# Fitting a nanobody to a bacterial cytoplasmic protein

How does a binder cover a surface where aromatic rings lie among charged side chains? Burying the rings is generally favorable, but charges stripped of water need new polar partners. This site, on a bacterial cytoplasmic protein, poses that problem to a series of nanobody variants. All structures and binding effects here are computed, not measured.

Target sequence: MPTQPLDPLTAREHTSRHRDALEASALCGCFYCLTTFPPTEIQEWWDDETTAVCPHCGVDAIIGDSVVALTPEFLKAMQAYWFQD

Starting nanobody: QVQLVESGGGLVQPGRSLRLSCAASGYSISGRQVAWYRQAPGKQRELVASIGFGDSTRYADSVKGRFTISRDNGKNTVYLQMNSLKPEDTAVYYCNVINKNYWGQGTQVTVSS

This is the structural model for those sequences.
Amino acid sequence: MPTQPLDPLTAREHTSRHRDALEASALCGCFYCLTTFPPTEIQEWWDDETTAVCPHCGVDAIIGDSVVALTPEFLKAMQAYWFQD
Amino acid sequence: QVQLVESGGGLVQPGRSLRLSCAASGYSISGRQVAWYRQAPGKQRELVASIGFGDSTRYADSVKGRFTISRDNGKNTVYLQMNSLKPEDTAVYYCNVINKNYWGQGTQVTVSS
Repeated sequence: MPTQPLDPLTAREHTSRHRDALEASALCGCFYCLTTFPPTEIQEWWDDETTAVCPHCGVDAIIGDSVVALTPEFLKAMQAYWFQD
Repeated sequence: QVQLVESGGGLVQPGRSLRLSCAASGYSISGRQVAWYRQAPGKQRELVASIGFGDSTRYADSVKGRFTISRDNGKNTVYLQMNSLKPEDTAVYYCNVINKNYWGQGTQVTVSS
């Protein structure tokens, strides 16, 4: 399924209340710590169980490959845009 | 330098409301995980509420439905609206940016009849 590239601001819309999209994904990525993992590794959910928290770093910075091409370059761009000090 | 300054605490009667503020300087809280914790005398510090990257929220069961966390990015400030206060809410309240171990002096909330 081809997924169009998203700019970091538009991609933010898919980073909360996104459980259905994550469960439809083969892989999820955290753009704070740059890890990838299947949605079955997610153990903590916020927003009444609809927003995922990264199982590796604890930040709610998760996006699934059902909505974006989940490449290392994309995750690094998101990290730089949202979390660069 | 990063500073978090909590304010808005006080002495109130049960059933009343308070709004706490956490003003950040030297660090933008836009899109960051920020949490309110509280610590009562003789107890461990406990999570009260969190607001995350996309303004997602989580609340401790003991405050759910009574407390609301929110953020004003223009003022670089996170708030905790505390309604229907109970004596067991008495504590020093701290804000913290999750994944950074920084704690201010806190603000005292005392709920007493």

Residues are numbered sequentially along each chain, without an antibody numbering scheme. Each mutant is made from and compared with the current lead, initially the starting nanobody.

## Mutant 1

How do lysine in place of the binder's Arg32 and proline in place of Gln33 change affinity? They are predicted to leave it about unchanged.

In CDR1, Lys32 keeps arginine's packing against target Phe83 and its salt bridge to Asp85, but loses the hydrogen bond to the Phe83 backbone. Pro33 retains contact with target Val59 while giving up Trp46 and the hydrogen bonds to Gly58 and Asp60. Binder Ser50 also leaves Trp46. The contacts do not explain why these losses cost so little. The current lead stays.

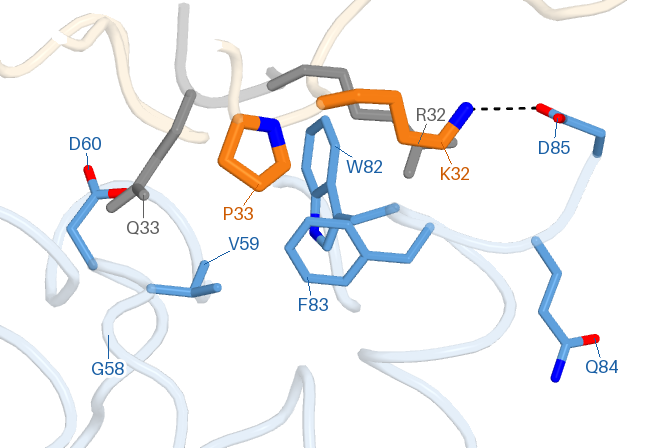
Lysine and proline in place of binder Arg32 and Gln33, near target Val59, Asp60, Phe83 and Asp85, with old side chains gray, new ones orange and target residues blue. These views use one predicted model apiece and draw its polar contacts as dashes; a bond that most other predictions lack is treated as absent in the text.

## Mutant 2

True or false: tyrosine in place of the binder's Arg32, with threonine in place of Asn99, strengthens binding? False; predicted binding is essentially unchanged.

Tyr32 preserves the contacts with target Phe83 and turns the Asp85 salt bridge into a hydrogen bond. In CDR3, Thr99 rests against the target's own Tyr32, which asparagine only grazes. Binder Gln33 loses its hydrogen bond to target Asp60, so gains and losses may cancel. Neither change is kept.

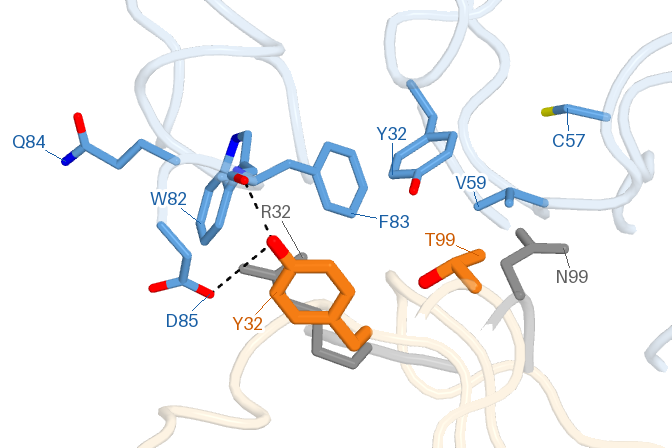
Tyrosine and threonine in place of binder Arg32 and Asn99, near target Tyr32, Phe83 and Asp85.

## Mutant 3

Compared with the current lead, does the version with phenylalanine in place of binder Arg32 bind better? No, modelled binding is on a par.

The ring still lies against target Phe83 but forms neither the backbone hydrogen bond there nor the salt bridge to Asp85. Those polar contacts apparently add little. The current lead stands.

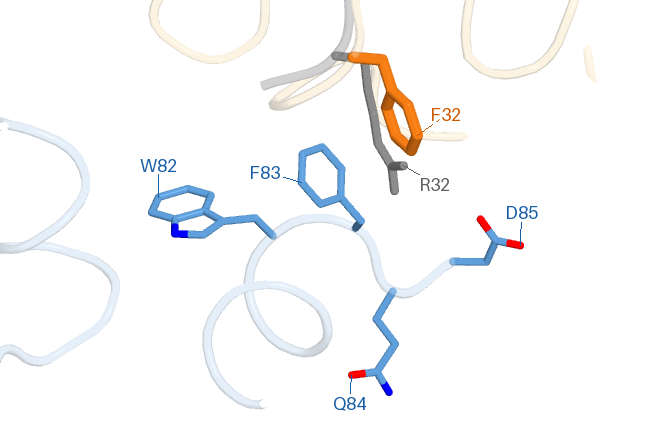
Phenylalanine in place of binder Arg32, near target Phe83 and Asp85.

## Mutant 4

Good or bad for binding: phenylalanine in place of the binder's Ser50 and tyrosine in place of Gly52? Very bad, by prediction.

In the current lead's CDR2, Ser50 sits against target Trp46, while Gly52 brushes Trp46 and Asp60. The mutant cannot be placed reliably on the target. Crowding is plausible, though this pair cannot show which ring is responsible. Both are dropped.

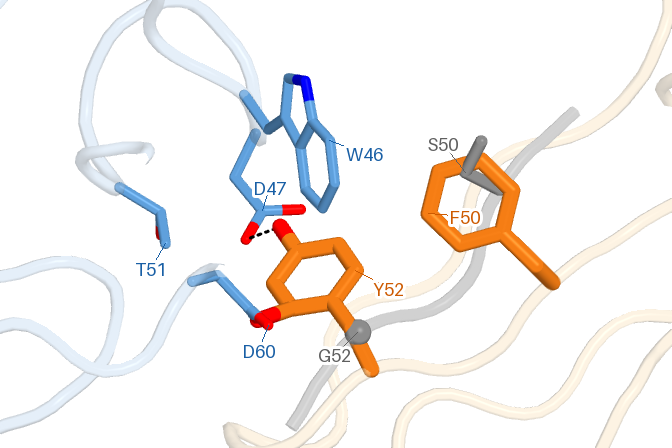
Phenylalanine and tyrosine in place of binder Ser50 and Gly52, near target Trp46 and Asp60.

## Mutant 5

Does leucine in place of the binder's Gly52 improve binding? No, it is expected to make binding worse.

No dependable bound structure emerges. Glycine, having no side chain, may let CDR2 approach target Trp46 and Asp60 or bend in a way leucine resists. Gly52 stays.

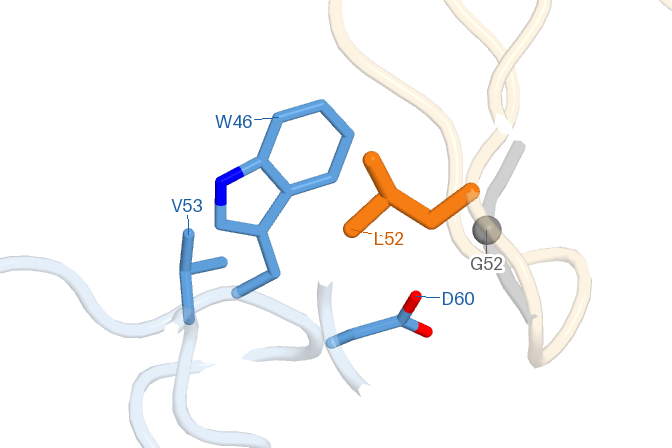
Leucine in place of binder Gly52, near target Trp46, Val53 and Asp60.

## Mutant 6

Tighter or looser binding with glutamine in place of the binder's Phe53? Much looser, as computed.

This CDR2 ring nestles among target Arg12, Thr15, Phe31, Asp60, Trp82 and Phe83, and its backbone hydrogen-bonds to Asp60. With glutamine, the binder's position is uncertain. A flexible polar amide probably cannot replace a broad nonpolar face in this partly aromatic pocket. Phe53 remains.

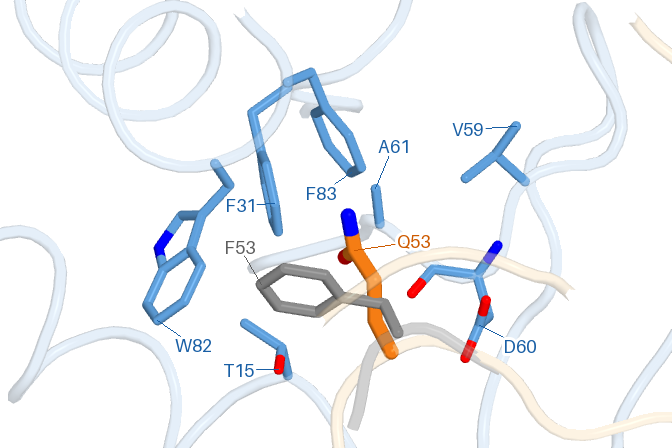
Glutamine in place of binder Phe53, laid onto the current lead's pose near target Phe31, Trp82 and Phe83.

## Mutant 7

How does phenylalanine in place of the binder's Gly52 change affinity? The prediction is that it lowers it.

A ring could in principle stack on target Trp46, but no convincing complex results. As with leucine, there seems to be too little room, and the change is discarded.

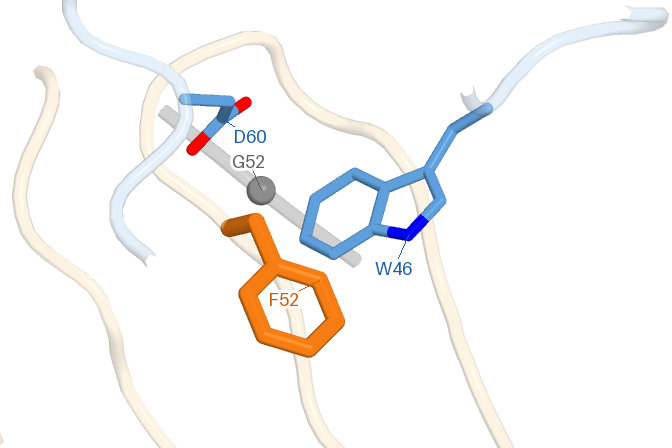
Phenylalanine in place of binder Gly52, near target Trp46 and Asp60.

## Mutant 8

True or false: arginine in place of the binder's Ser56 strengthens binding? False; computed binding gets weaker.

Ser56, in CDR2, touches target Thr51 and hydrogen-bonds to Asp60. Arginine complements that acid in charge, yet gives no trustworthy placement. It may be too long to reproduce serine's close hydrogen bond. Serine is retained.

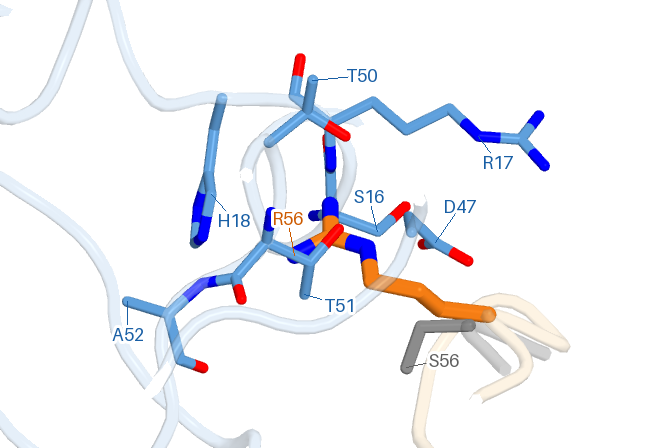
Arginine in place of binder Ser56, laid onto the current lead's pose near target Ser16, Asp47 and Thr51.

## Mutant 9

Against the current lead, is binding improved by arginine in place of the binder's Ser56 plus phenylalanine in place of Thr57? No, it is predicted to decline.

Thr57 normally uses its backbone to hydrogen-bond with target Asp47. The mutant's contacts are too uncertain to read, and because Arg56 is unfavorable alone, the ring's own effect is unclear. Neither change carries forward.

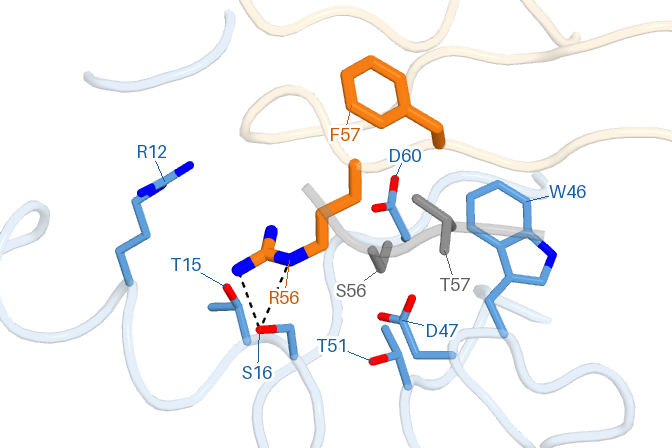
Arginine and phenylalanine in place of binder Ser56 and Thr57, near target Asp47, Thr51 and Asp60.

## Mutant 10

Good or bad for binding: serine in place of the binder's Gly54? Good, the prediction says.

Glycine at this CDR2 position only skims target Arg12 and Asp60. Serine hydrogen-bonds to Asp60 through both backbone and side chain, probably helping to satisfy the carboxylate while adding little bulk. This mutant becomes the current lead.

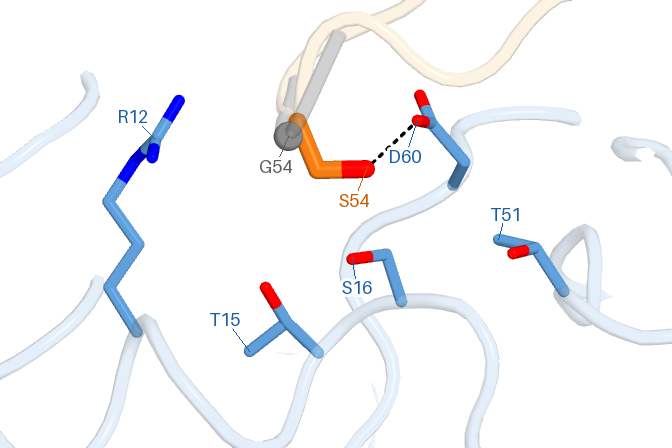
Serine in place of binder Gly54, near target Arg12, Thr15 and Asp60.

## Mutant 11

Does tyrosine in place of the binder's Gly52 improve binding? No, modelled binding is far worse.

Glycine's light contact with target Trp46 and Asp60 gives way to an unresolved binding arrangement. Tyrosine is thus harmful even without a change at binder Ser50, again suggesting a cramped position. It is not kept.

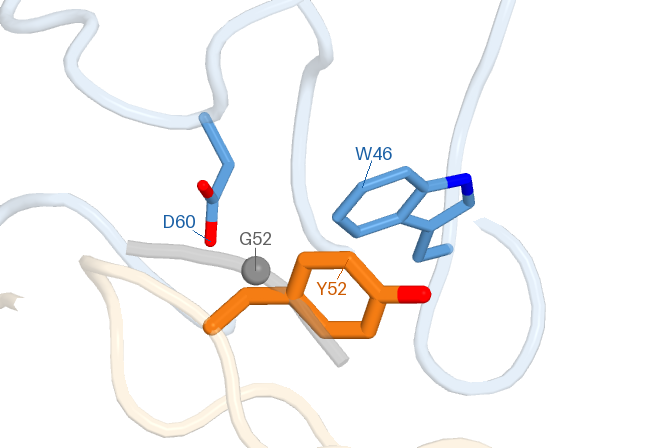
Tyrosine in place of binder Gly52, near target Trp46 and Asp60.

## Mutant 12

Tighter or looser binding with tyrosine in place of the binder's Ser54? Far looser, by prediction.

The mutant has no reliable position on the target. Tyrosine also carries a hydroxyl, but at the end of a large ring, probably too far out to meet target Asp60 as serine does. Ser54 stays.

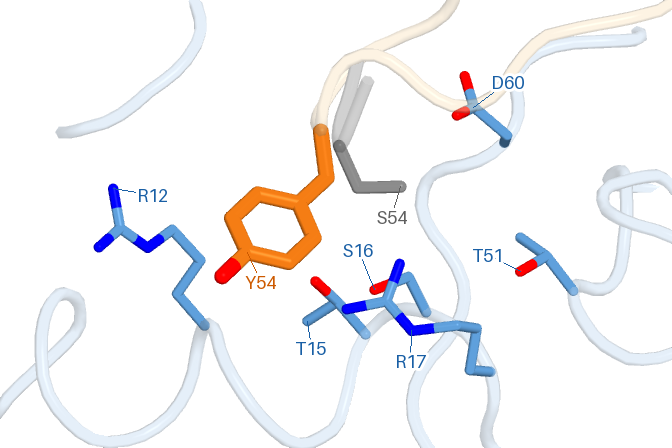
Tyrosine in place of binder Ser54, near target Arg12, Thr15 and Asp60.

## Mutant 13

How do valine in place of the binder's Phe53 and arginine in place of Ser56 change affinity? They are expected to lower it sharply.

In the current lead, Phe53 occupies its pocket while Ser56 contacts target Trp46, Thr51 and Asp60. The mutant yields no credible complex. Its decline exceeds that of Arg56 alone in the earlier lead, hinting that valine underfills the pocket. Both changes are dropped.

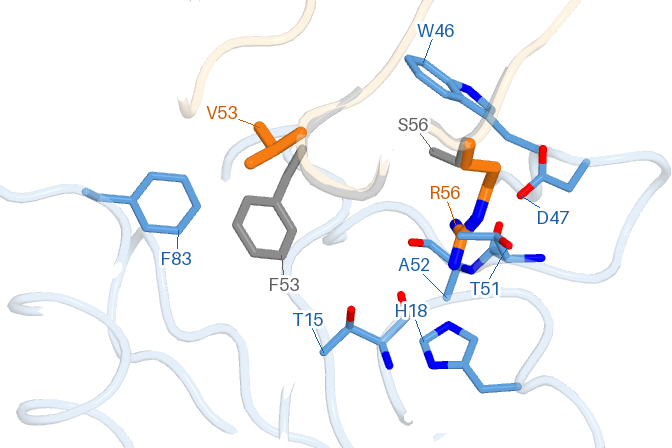
Valine and arginine in place of binder Phe53 and Ser56, laid onto the current lead's pose near target Trp46, Thr51 and Phe83.

## Mutant 14

True or false: histidine in place of the binder's Gly31, with alanine in place of Arg32, strengthens binding? True, predicted binding improves.

In CDR1, Gly31 hardly reaches target Phe83, whereas His31 settles against Trp82. Ala32 gives up arginine's contacts with target Phe83 and Asp85. Elsewhere, binder Asp55 gains a salt bridge to target Arg12, and binder Gln33 loses its hydrogen bond to target Asp60. The gains may outweigh the losses, though neither change can be credited alone. Both join Ser54 in the current lead.

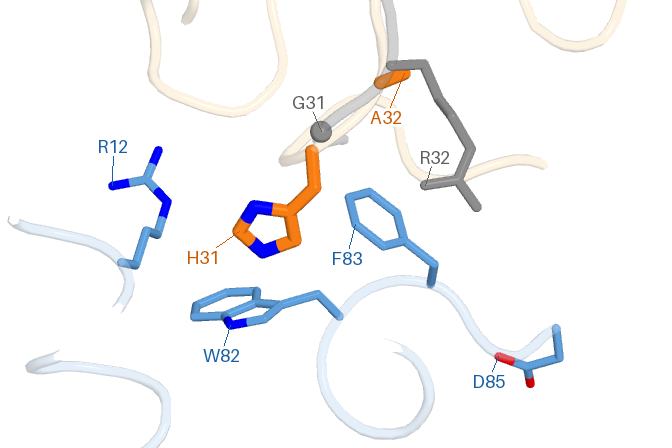
Histidine and alanine in place of binder Gly31 and Arg32, near target Arg12, Trp82, Phe83 and Asp85.

## Mutant 15

Relative to the current lead, does the version with aspartate in place of binder Gly52 and glycine in place of Thr57 bind better? No, computed binding declines greatly.

Asp52 presses on target Trp46 but brings negative charge close to Asp60, and Gly57 loses threonine's hydrogen bonds to target Asp47. The binder shifts, making new contacts with target Ser16, Asp60 and Trp82 while giving up others with Arg12, Thr15 and Ala61. Repulsion and a loosened loop could both contribute. The current lead holds.

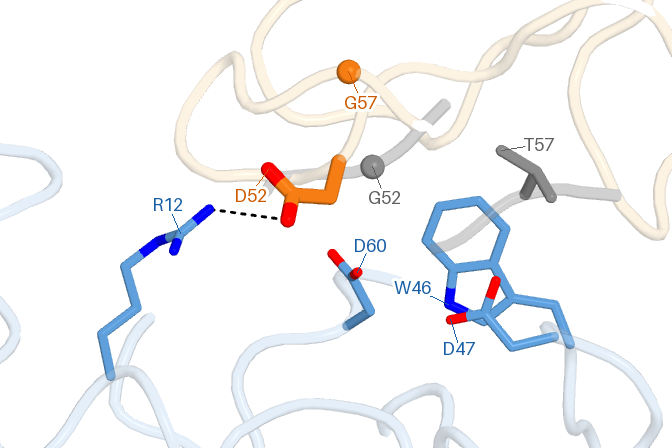
Aspartate and glycine in place of binder Gly52 and Thr57, near target Trp46, Asp47 and Asp60.

## Mutant 16

Good or bad for binding: tyrosine in place of the binder's Ile98? Very good, as modelled.

Ile98, in CDR3, makes no lasting contact with the target. Tyrosine lies against target Gly58 and Val59 and hydrogen-bonds to the Cys57 backbone. Its longer reach, flat ring and polar tip appear to suit this loop. The change is kept.

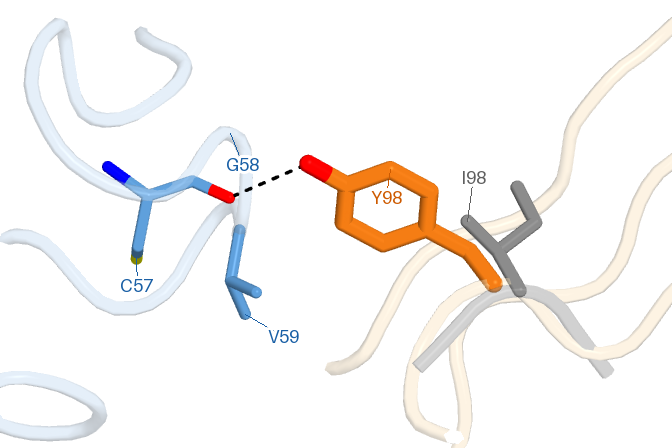
Tyrosine in place of binder Ile98, near target Cys57, Gly58 and Val59.

## What does this target want from a binder?

The best design overall is mutant 16, carrying His31, Ala32, Ser54 and Tyr98. It is predicted to bind far better than the start, and its interface is modelled with confidence.

Final nanobody: QVQLVESGGGLVQPGRSLRLSCAASGYSISHAQVAWYRQAPGKQRELVASIGFSDSTRYADSVKGRFTISRDNGKNTVYLQMNSLKPEDTAVYYCNVYNKNYWGQGTQVTVSS

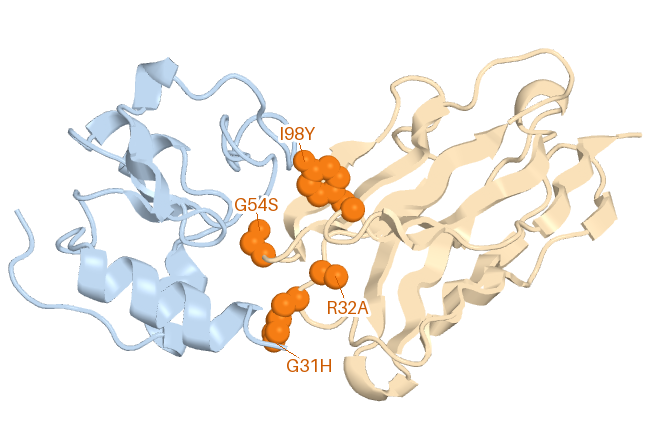
The whole final complex, with the target pale blue, the binder pale orange and side chains that differ from the start as orange spheres.

The predictions favor an interface centered on CDR2. Binder Phe53 supplies a ring for the pocket lined by target Phe31, Trp82 and Phe83, while the small hydroxyl side chains of binder Ser54 and Ser56 engage target Asp60. Binder Thr57 hydrogen-bonds to target Asp47, and binder Gln33, Ser50 and Arg58 gather around target Trp46. Binder Asp55, Arg58 and framework Lys64 form salt bridges with target Arg12, Glu44 and Asp48 respectively, though no mutant tests them directly.

In the other loops, the predictions strongly favor tyrosine at binder position 98 and also favor His31 paired with Ala32; position 32 needs no positive charge. They argue against replacing the binder's Gly52, trading Phe53 for a polar or smaller side chain, or putting bulky residues at positions 54 and 56. Negative charge beside target Asp60 also looks unfavorable, although it appears only together with another change.